# Minibinder variants against XisI

The target was the XisI protein from Dulcicalothrix desertica.

Target sequence: MEKLNYYNVVEKILQPYATTTVGEGTEVELIADRANGHYLIMFVGWRDEAQVYGSLIHIDIKNNQIWIQRDGTQEGISQQLVEAGVPKSDIVLGYRSPFVRQFTEFGVGVENKSEVKPLEGVRG

Starting binder sequence: MKKNLSREEMISFLKKLQKRLGKYDGLFPVVKNPEKYSDEELQKYYDANYEVLMEEGMIDFIEELLQ

Co-folded model of the target and the binder:
């Protein structure tokens, strides 16, 4: 009877990362755009003379699939999604090339028609 | 620059990689019996695994697998 809501699953998985404390001068920010299905955990700040800026986690929910665009975690976002009951075919390792995705146990992704890619090898 | 390998070298590479993956087993391209792959399939699995190794920054490990 329980219906998986991928937005709720992703938000629940991300909460511990959003509350993680980091060193002085660096903040962790959760950016959650549920309406458009964009979720990021970002590092922002400065350590000495070097800017700290980047994503720890970037997840998009699109075409009824969960795209992992960035996974800087040690425990793995894909594993956590599987443990939460998300079918592997609905999980896309977005940080892997379309070529590599064809050889994993995860989904290859379904691209939006409005984002038709150029023919392979044309701009070689 | 990725090295061009013979069929036997690609099979050896993939077998060594599979023995060493451990906890990464589900995160790399799936390789079962590389000696049974066609030359075309073998090349594709080698290229895919090499790409993942490069993306993970495992350059010293690649060099080990090539020995």
């Amino acid at each position: 009877m329980e219906k998986l809501n991928y937005y709720n699953v992703v938000e629940k998985i991300l909460q511990p990362y959003a509350t993680t404390t980091v060193g002085e001068g660096t903040e962790v920010e959760l950016i959650a755009d549920r309406a458009n299905g964009h979720y990021l955990i970002m590092f922002v700040g400065w350590r000495d003379e070097a800017q700290v800026y980047g994503s720890l986690i970037h997840i998009d929910i699109k075409n009824n699939q969960i795209w992992i665009q960035r996974d800087g975690t040690q425990e793995g976002i894909s594993q956590q999604l599987v443990e939460a009951g998300v079918p592997k075919s609905d999980i896309v390792l977005g940080y892997r090339s379309p070529f590599v995705r064809q050889f994993t146990e995860f989904g290859v992704g379904v691209e939006n028609k409005s984002e038709v890619k150029p023919l392979e090898g044309v701009r070689g | 620059m990725k090295k061009n390998l013979s069929r036997e070298e690609m099979i050896s590479f993939l077998k060594k990689l599979q023995k060493r993956l451990g906890k990464y087993d589900g995160l790399f391209p799936v390789v079962k019996n590389p000696e049974k792959y066609s030359d075309e399939e073998l090349q594709k699995y080698y290229d895919a695994n090499y790409e993942v190794l490069m993306e993970e920054g495992m350059i010293d490990f690649i060099e080990e697998l090539l020995q």

All structures and binding outcomes described here were computed predictions, not measurements.

1. The first variant was F28Y+Y45R. In the starting binder, loop residue F28 had no steady target contact, and Y45 in helix 2 lay against target F103. Grafting on both changes improved the predicted grip, and this became the running best. R45 still lay against F103, Y28 grazed target R96, and binder L27 gained a backbone hydrogen bond to R96, while binder V30 lost its contacts with target F103 and E105. The loop may have settled more favorably, but neither change could be credited alone.

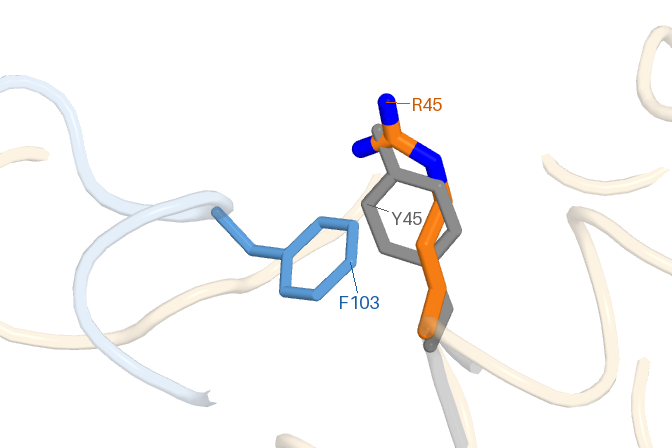
Y45R beside target F103, with the old side chain gray, the new one orange and target residues blue. The close-ups each come from a single predicted structure, whose polar contacts are dashed; only those that persist from model to model count as bonds in the text.

2. K44Y+E56Q changed helix 2, where K44 rested on target F103 and E56 formed a salt bridge with target R96. Modeling suggested that the binder lost much of its affinity, and the variant was dropped. It had no reliable docked position. Neutral glutamine could not preserve the salt bridge, a plausible cost, though the tyrosine may also have mattered.

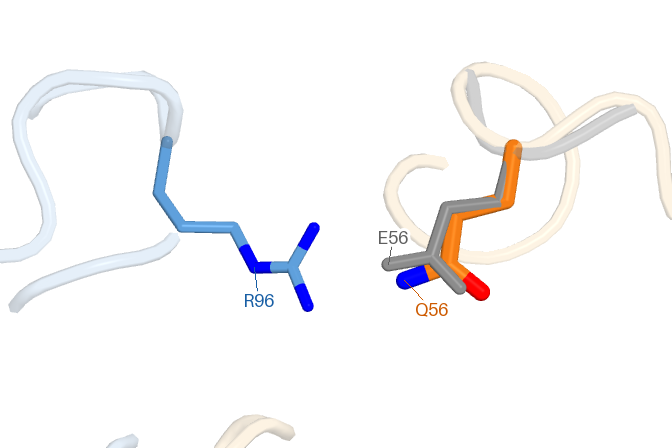
E56Q with target R96, the variant overlaid on the earlier design's pose.

3. E51D shortened a helix 2 side chain that hydrogen-bonded to target S97 and lay against target V100. This binder was expected to bind far less avidly than the running best. D51 only brushed target F99 and V100. Binder G26 gained a backbone hydrogen bond with target E105, but binder L27 lost its bond to target R96, and binder K44 came off target F103. Since the charge was unchanged, glutamate's reach toward S97 probably mattered.

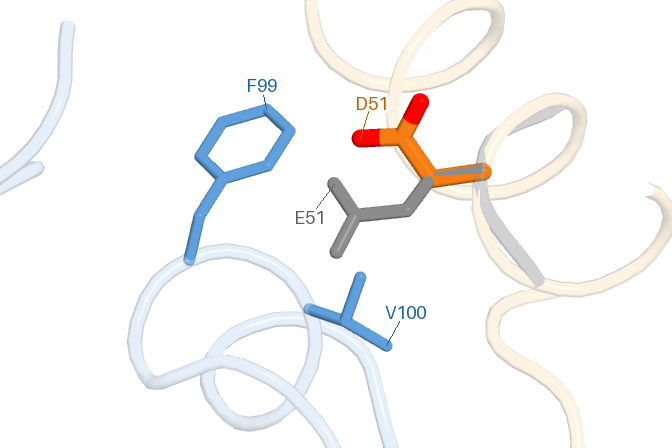
E51D with target F99 and V100, the old binder overlaid on the new pose.

4. D47R+E51F+V52E+E55L reworked helix 2. D47 had touched target F99, E51 target S97 and V100, and V52 target R96 and V100, while E55 grazed target Y95. In the prediction, the binder bearing these changes fell far short of the running best and could not be placed with confidence. Losing the S97 hydrogen bond and putting a charge against nonpolar V100 were both possible causes.

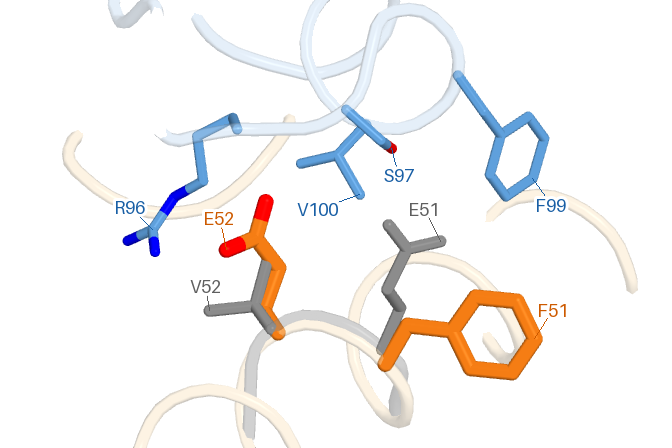
E51F+V52E with target R96, S97, F99 and V100, overlaid on the earlier design's pose.

5. K44F put an aromatic ring in place of the helix 2 lysine resting on target F103. The computed call was that binding was sharply down. No dependable pose emerged, so contacts could not explain the result. A rigid ring may have fitted this spot less well than a flexible, positively charged chain.

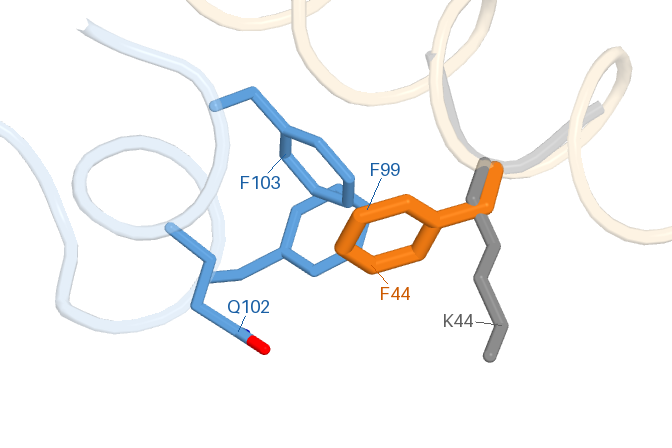
K44F with target F99, Q102 and F103, overlaid on the earlier design's pose.

6. E51K reversed the charge of the helix 2 residue that met target S97 and V100. Grafting it onto the running best greatly loosened the predicted grip and left the pose uncertain. Lysine had length but could not accept a hydrogen bond from serine. Together with E51D, this suggested a need for both reach and an acceptor.

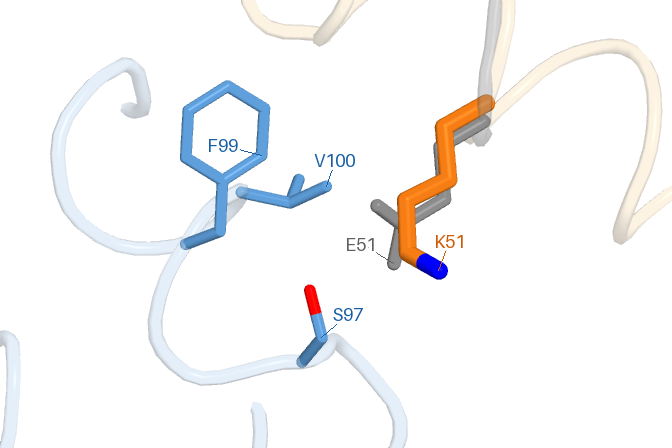
E51K with target S97, F99 and V100.

7. D25I+K44R+R45E+E55N spanned the binder's loop and helix 2. D25 had sat near the like-charged target E105, K44 and R45 leaned on target F103, and E55 brushed target Y95. Modeling indicated a large loss of affinity, with no trustworthy pose. Any relief of repulsion at position 25 was apparently outweighed, perhaps by the charge reversal at 45, though the effects could not be separated.

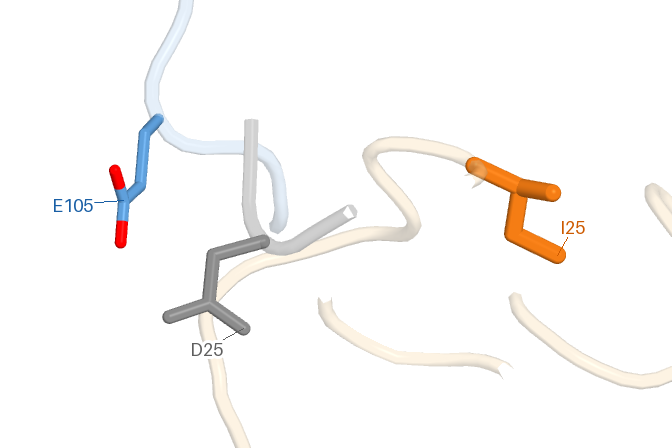
D25I with target E105, overlaid on the earlier design's pose.

8. D25S+K44L+E55N+E56Q neutralized four binder residues: D25 near target E105, K44 on target F103, E55 at the edge of target Y95, and E56 paired with target R96. This binder was expected to bind much less avidly than the running best, and its placement was unresolved. As in variant 2, the E56 salt bridge was removed while position 44 also changed, so neither could be singled out.

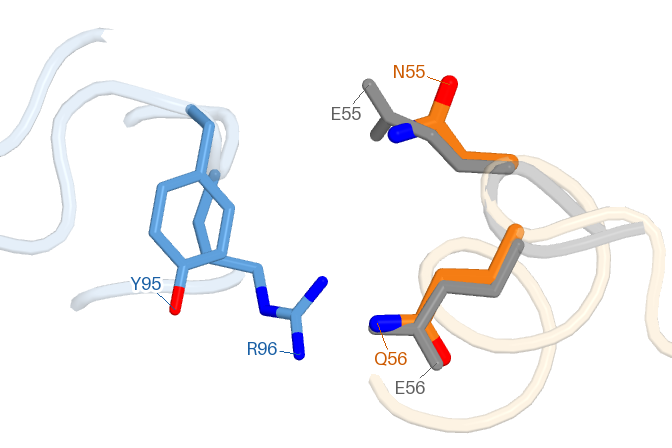
E56Q+E55N with target Y95 and R96, overlaid on the earlier design's pose.

9. Y28K+R45Q replaced the loop tyrosine that grazed target R96 and the helix 2 arginine lying on target F103. The binder bearing them was predicted to underperform the running best by a wide margin. No convincing complex formed in the model. Lysine might have repelled R96, and the shorter glutamine might have covered less of F103.

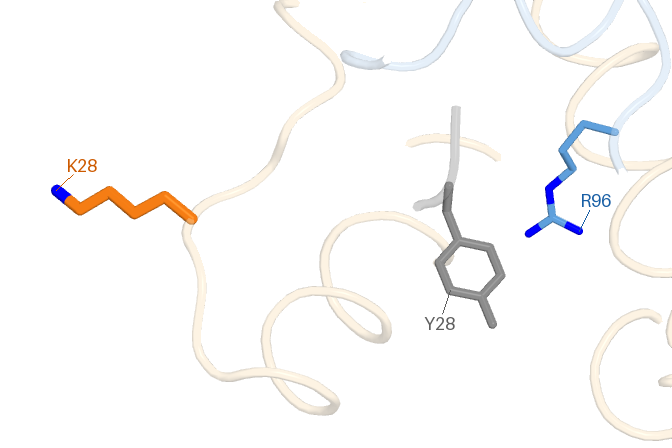
Y28K with target R96, overlaid on the earlier design's pose.

10. G26A+L27N+P29K+A48L mainly altered the binder's loop. G26 had skimmed target T104, E105 and F106, while L27 nestled against target L93 and F106 and made a backbone hydrogen bond to target R96. P29 touched target F103, and A48 in helix 2 sat against target F99, V100 and F103. The computed call had binding steeply down, without a reliable pose. Polar asparagine probably suited the hydrophobic patch poorly, and leucine may have crowded position 48.

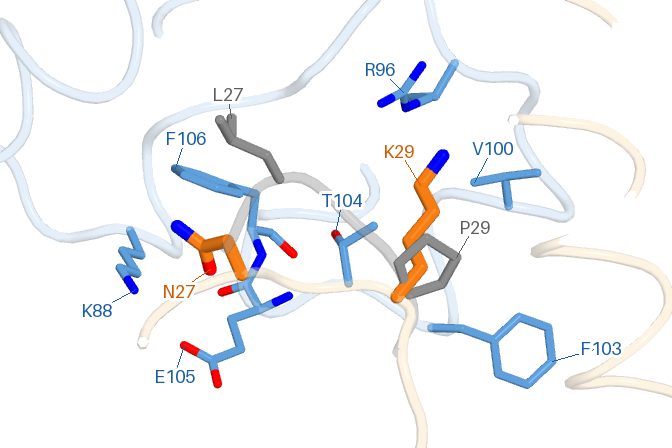
L27N+P29K with target K88, R96, V100, F103, T104, E105 and F106, overlaid on the earlier design's pose.

11. G26Y+L27V+A48K+E55M changed the glycine beside target T104 to F106, the leucine on target L93 and F106, the alanine against target F99, V100 and F103, and the glutamate near target Y95. Grafting these onto the running best severely weakened its modelled grip. The binder's position was uncertain, but large side chains in place of glycine and alanine could have prevented a close approach.

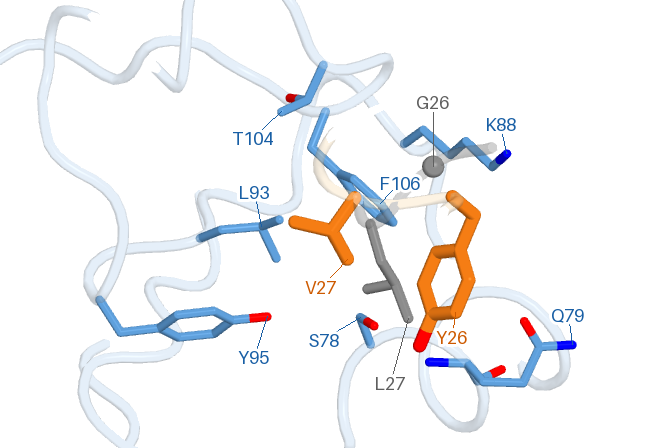
L27V+G26Y with target S78, Q79, K88, L93, Y95, T104 and F106, overlaid on the earlier design's pose.

12. A48D changed only the helix 2 alanine facing target F99, V100 and F103. Modeling suggested that the binder lost a great deal of affinity, and gave no credible pose. Burying a carboxylate among nonpolar side chains would strip it of water without supplying a partner. With the leucine and lysine variants, this pointed to a small, nonpolar residue here.

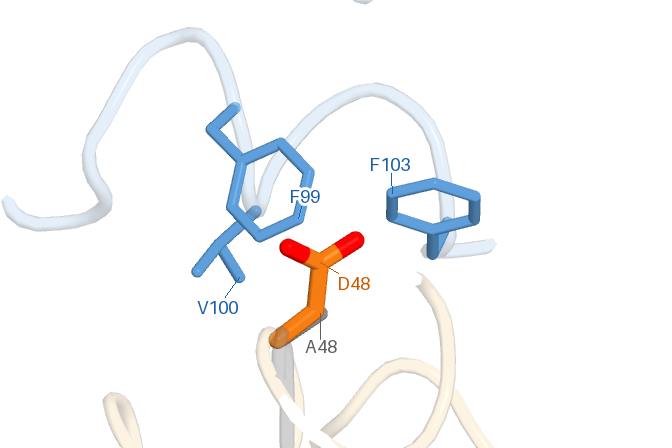
A48D with target F99, V100 and F103, overlaid on the earlier design's pose.

13. R45Y+E55Y placed two tyrosines in helix 2, where R45 rested on target F103 and E55 lightly touched target Y95. This binder was expected to bind far less avidly than the running best, still variant 1, and could not be docked reliably. Restoring the original Y45 may have undone an earlier gain, or a ring at 55 may have been too bulky.

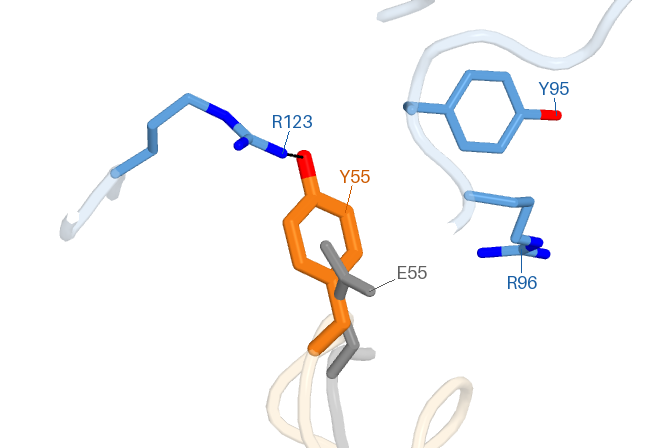
E55Y with target Y95, R96 and R123.

14. E55D shortened the helix 2 glutamate that brushed target Y95. The binder bearing it outperformed the running best in the prediction and took its place. D55 grazed target R96. The backbone of binder D25 gained a hydrogen bond to target K88, and binder G26 paired with the backbone of target E105, while binder L27 lost its bond to R96. An acid near the arginine and a reseated loop plausibly accounted for the gain.

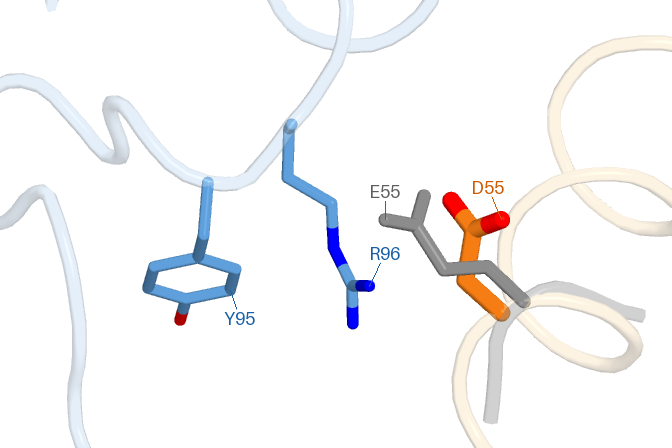
E55D with target Y95 and R96.

15. L17A+K44R+M58E+L66Y included one interface residue, K44, which by then rested on target F99. L17 in helix 1, M58 in a loop and L66 in helix 3 had no steady target contact. The computed call was that binding was up, and all four changes were carried forward. R44 hydrogen-bonded to target Q102 and lay against target F103, while the other three still lacked steady contacts. Binder V30 regained its backbone bond with F103, and binder D55 formed a salt bridge with target R96. Binder P29 lost its packing against target F103 and T104, as did binder A48 against target V100. Arginine's ability to cover a ring while donating hydrogen bonds offered a likely explanation, but K44R was never tested alone and had also appeared in variant 7.

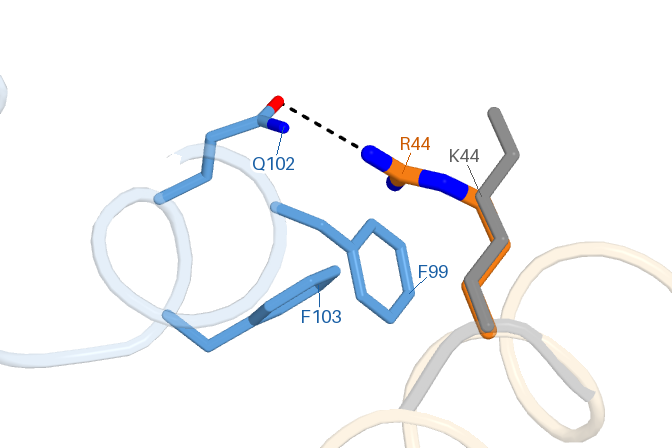
K44R with target F99, Q102 and F103.

16. Y28F+V52H altered the loop tyrosine that skimmed target R96, F103 and T104, and the helix 2 valine seated on target R96 and V100. Modeling suggested a large loss of affinity, with no dependable pose. The larger, more polar histidine may have fitted poorly, although losing the tyrosine hydroxyl could also have contributed.

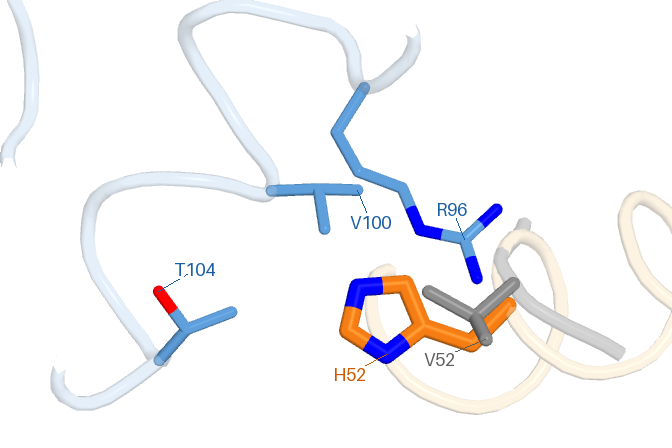
V52H with target R96, V100 and T104, overlaid on the earlier design's pose.

The best design overall was variant 15, carrying L17A+F28Y+K44R+Y45R+E55D+M58E+L66Y. It was predicted to bind far better than the starting design, with a confidently modelled interface.

Final binder sequence: MKKNLSREEMISFLKKAQKRLGKYDGLYPVVKNPEKYSDEELQRRYDANYEVLMDEGEIDFIEELYQ

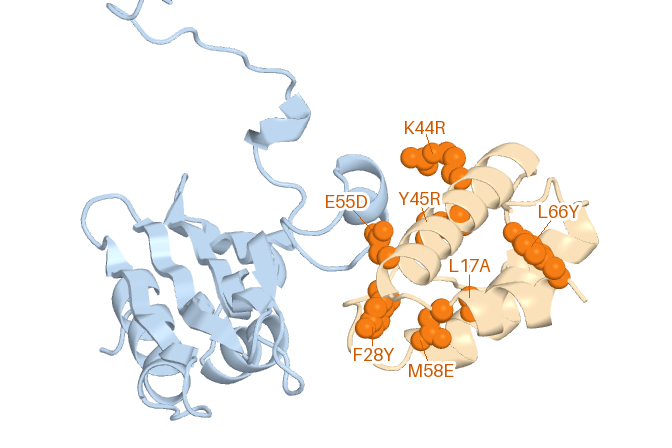
The whole final complex, with the target pale blue, the binder pale orange and side chains that differ from the start as orange spheres.

The predictions favored a binder whose helix 2 covered target F99, V100 and F103, with a small alanine at 48, a compact valine at 52, D47 against F99, and arginines at 44 and 45 lying on F103. Acidic binder residues completed this face: a full-length glutamate at 51 reached target S97, and D55 and E56 paired with target R96. In the binder's loop, the predictions favored hydrophobic L27 against target L93 and F106, tyrosine at 28, and backbone hydrogen bonds from D25, G26 and V30 to target K88, E105 and F103, respectively.

The clearest changes to avoid, each modelled alone, were shortening or reversing the acid at 51, an acid at 48, and phenylalanine at 44. Neutralizing E56, enlarging G26, A48 or V52, and replacing L27 also looked unfavorable, but only in combination with other changes.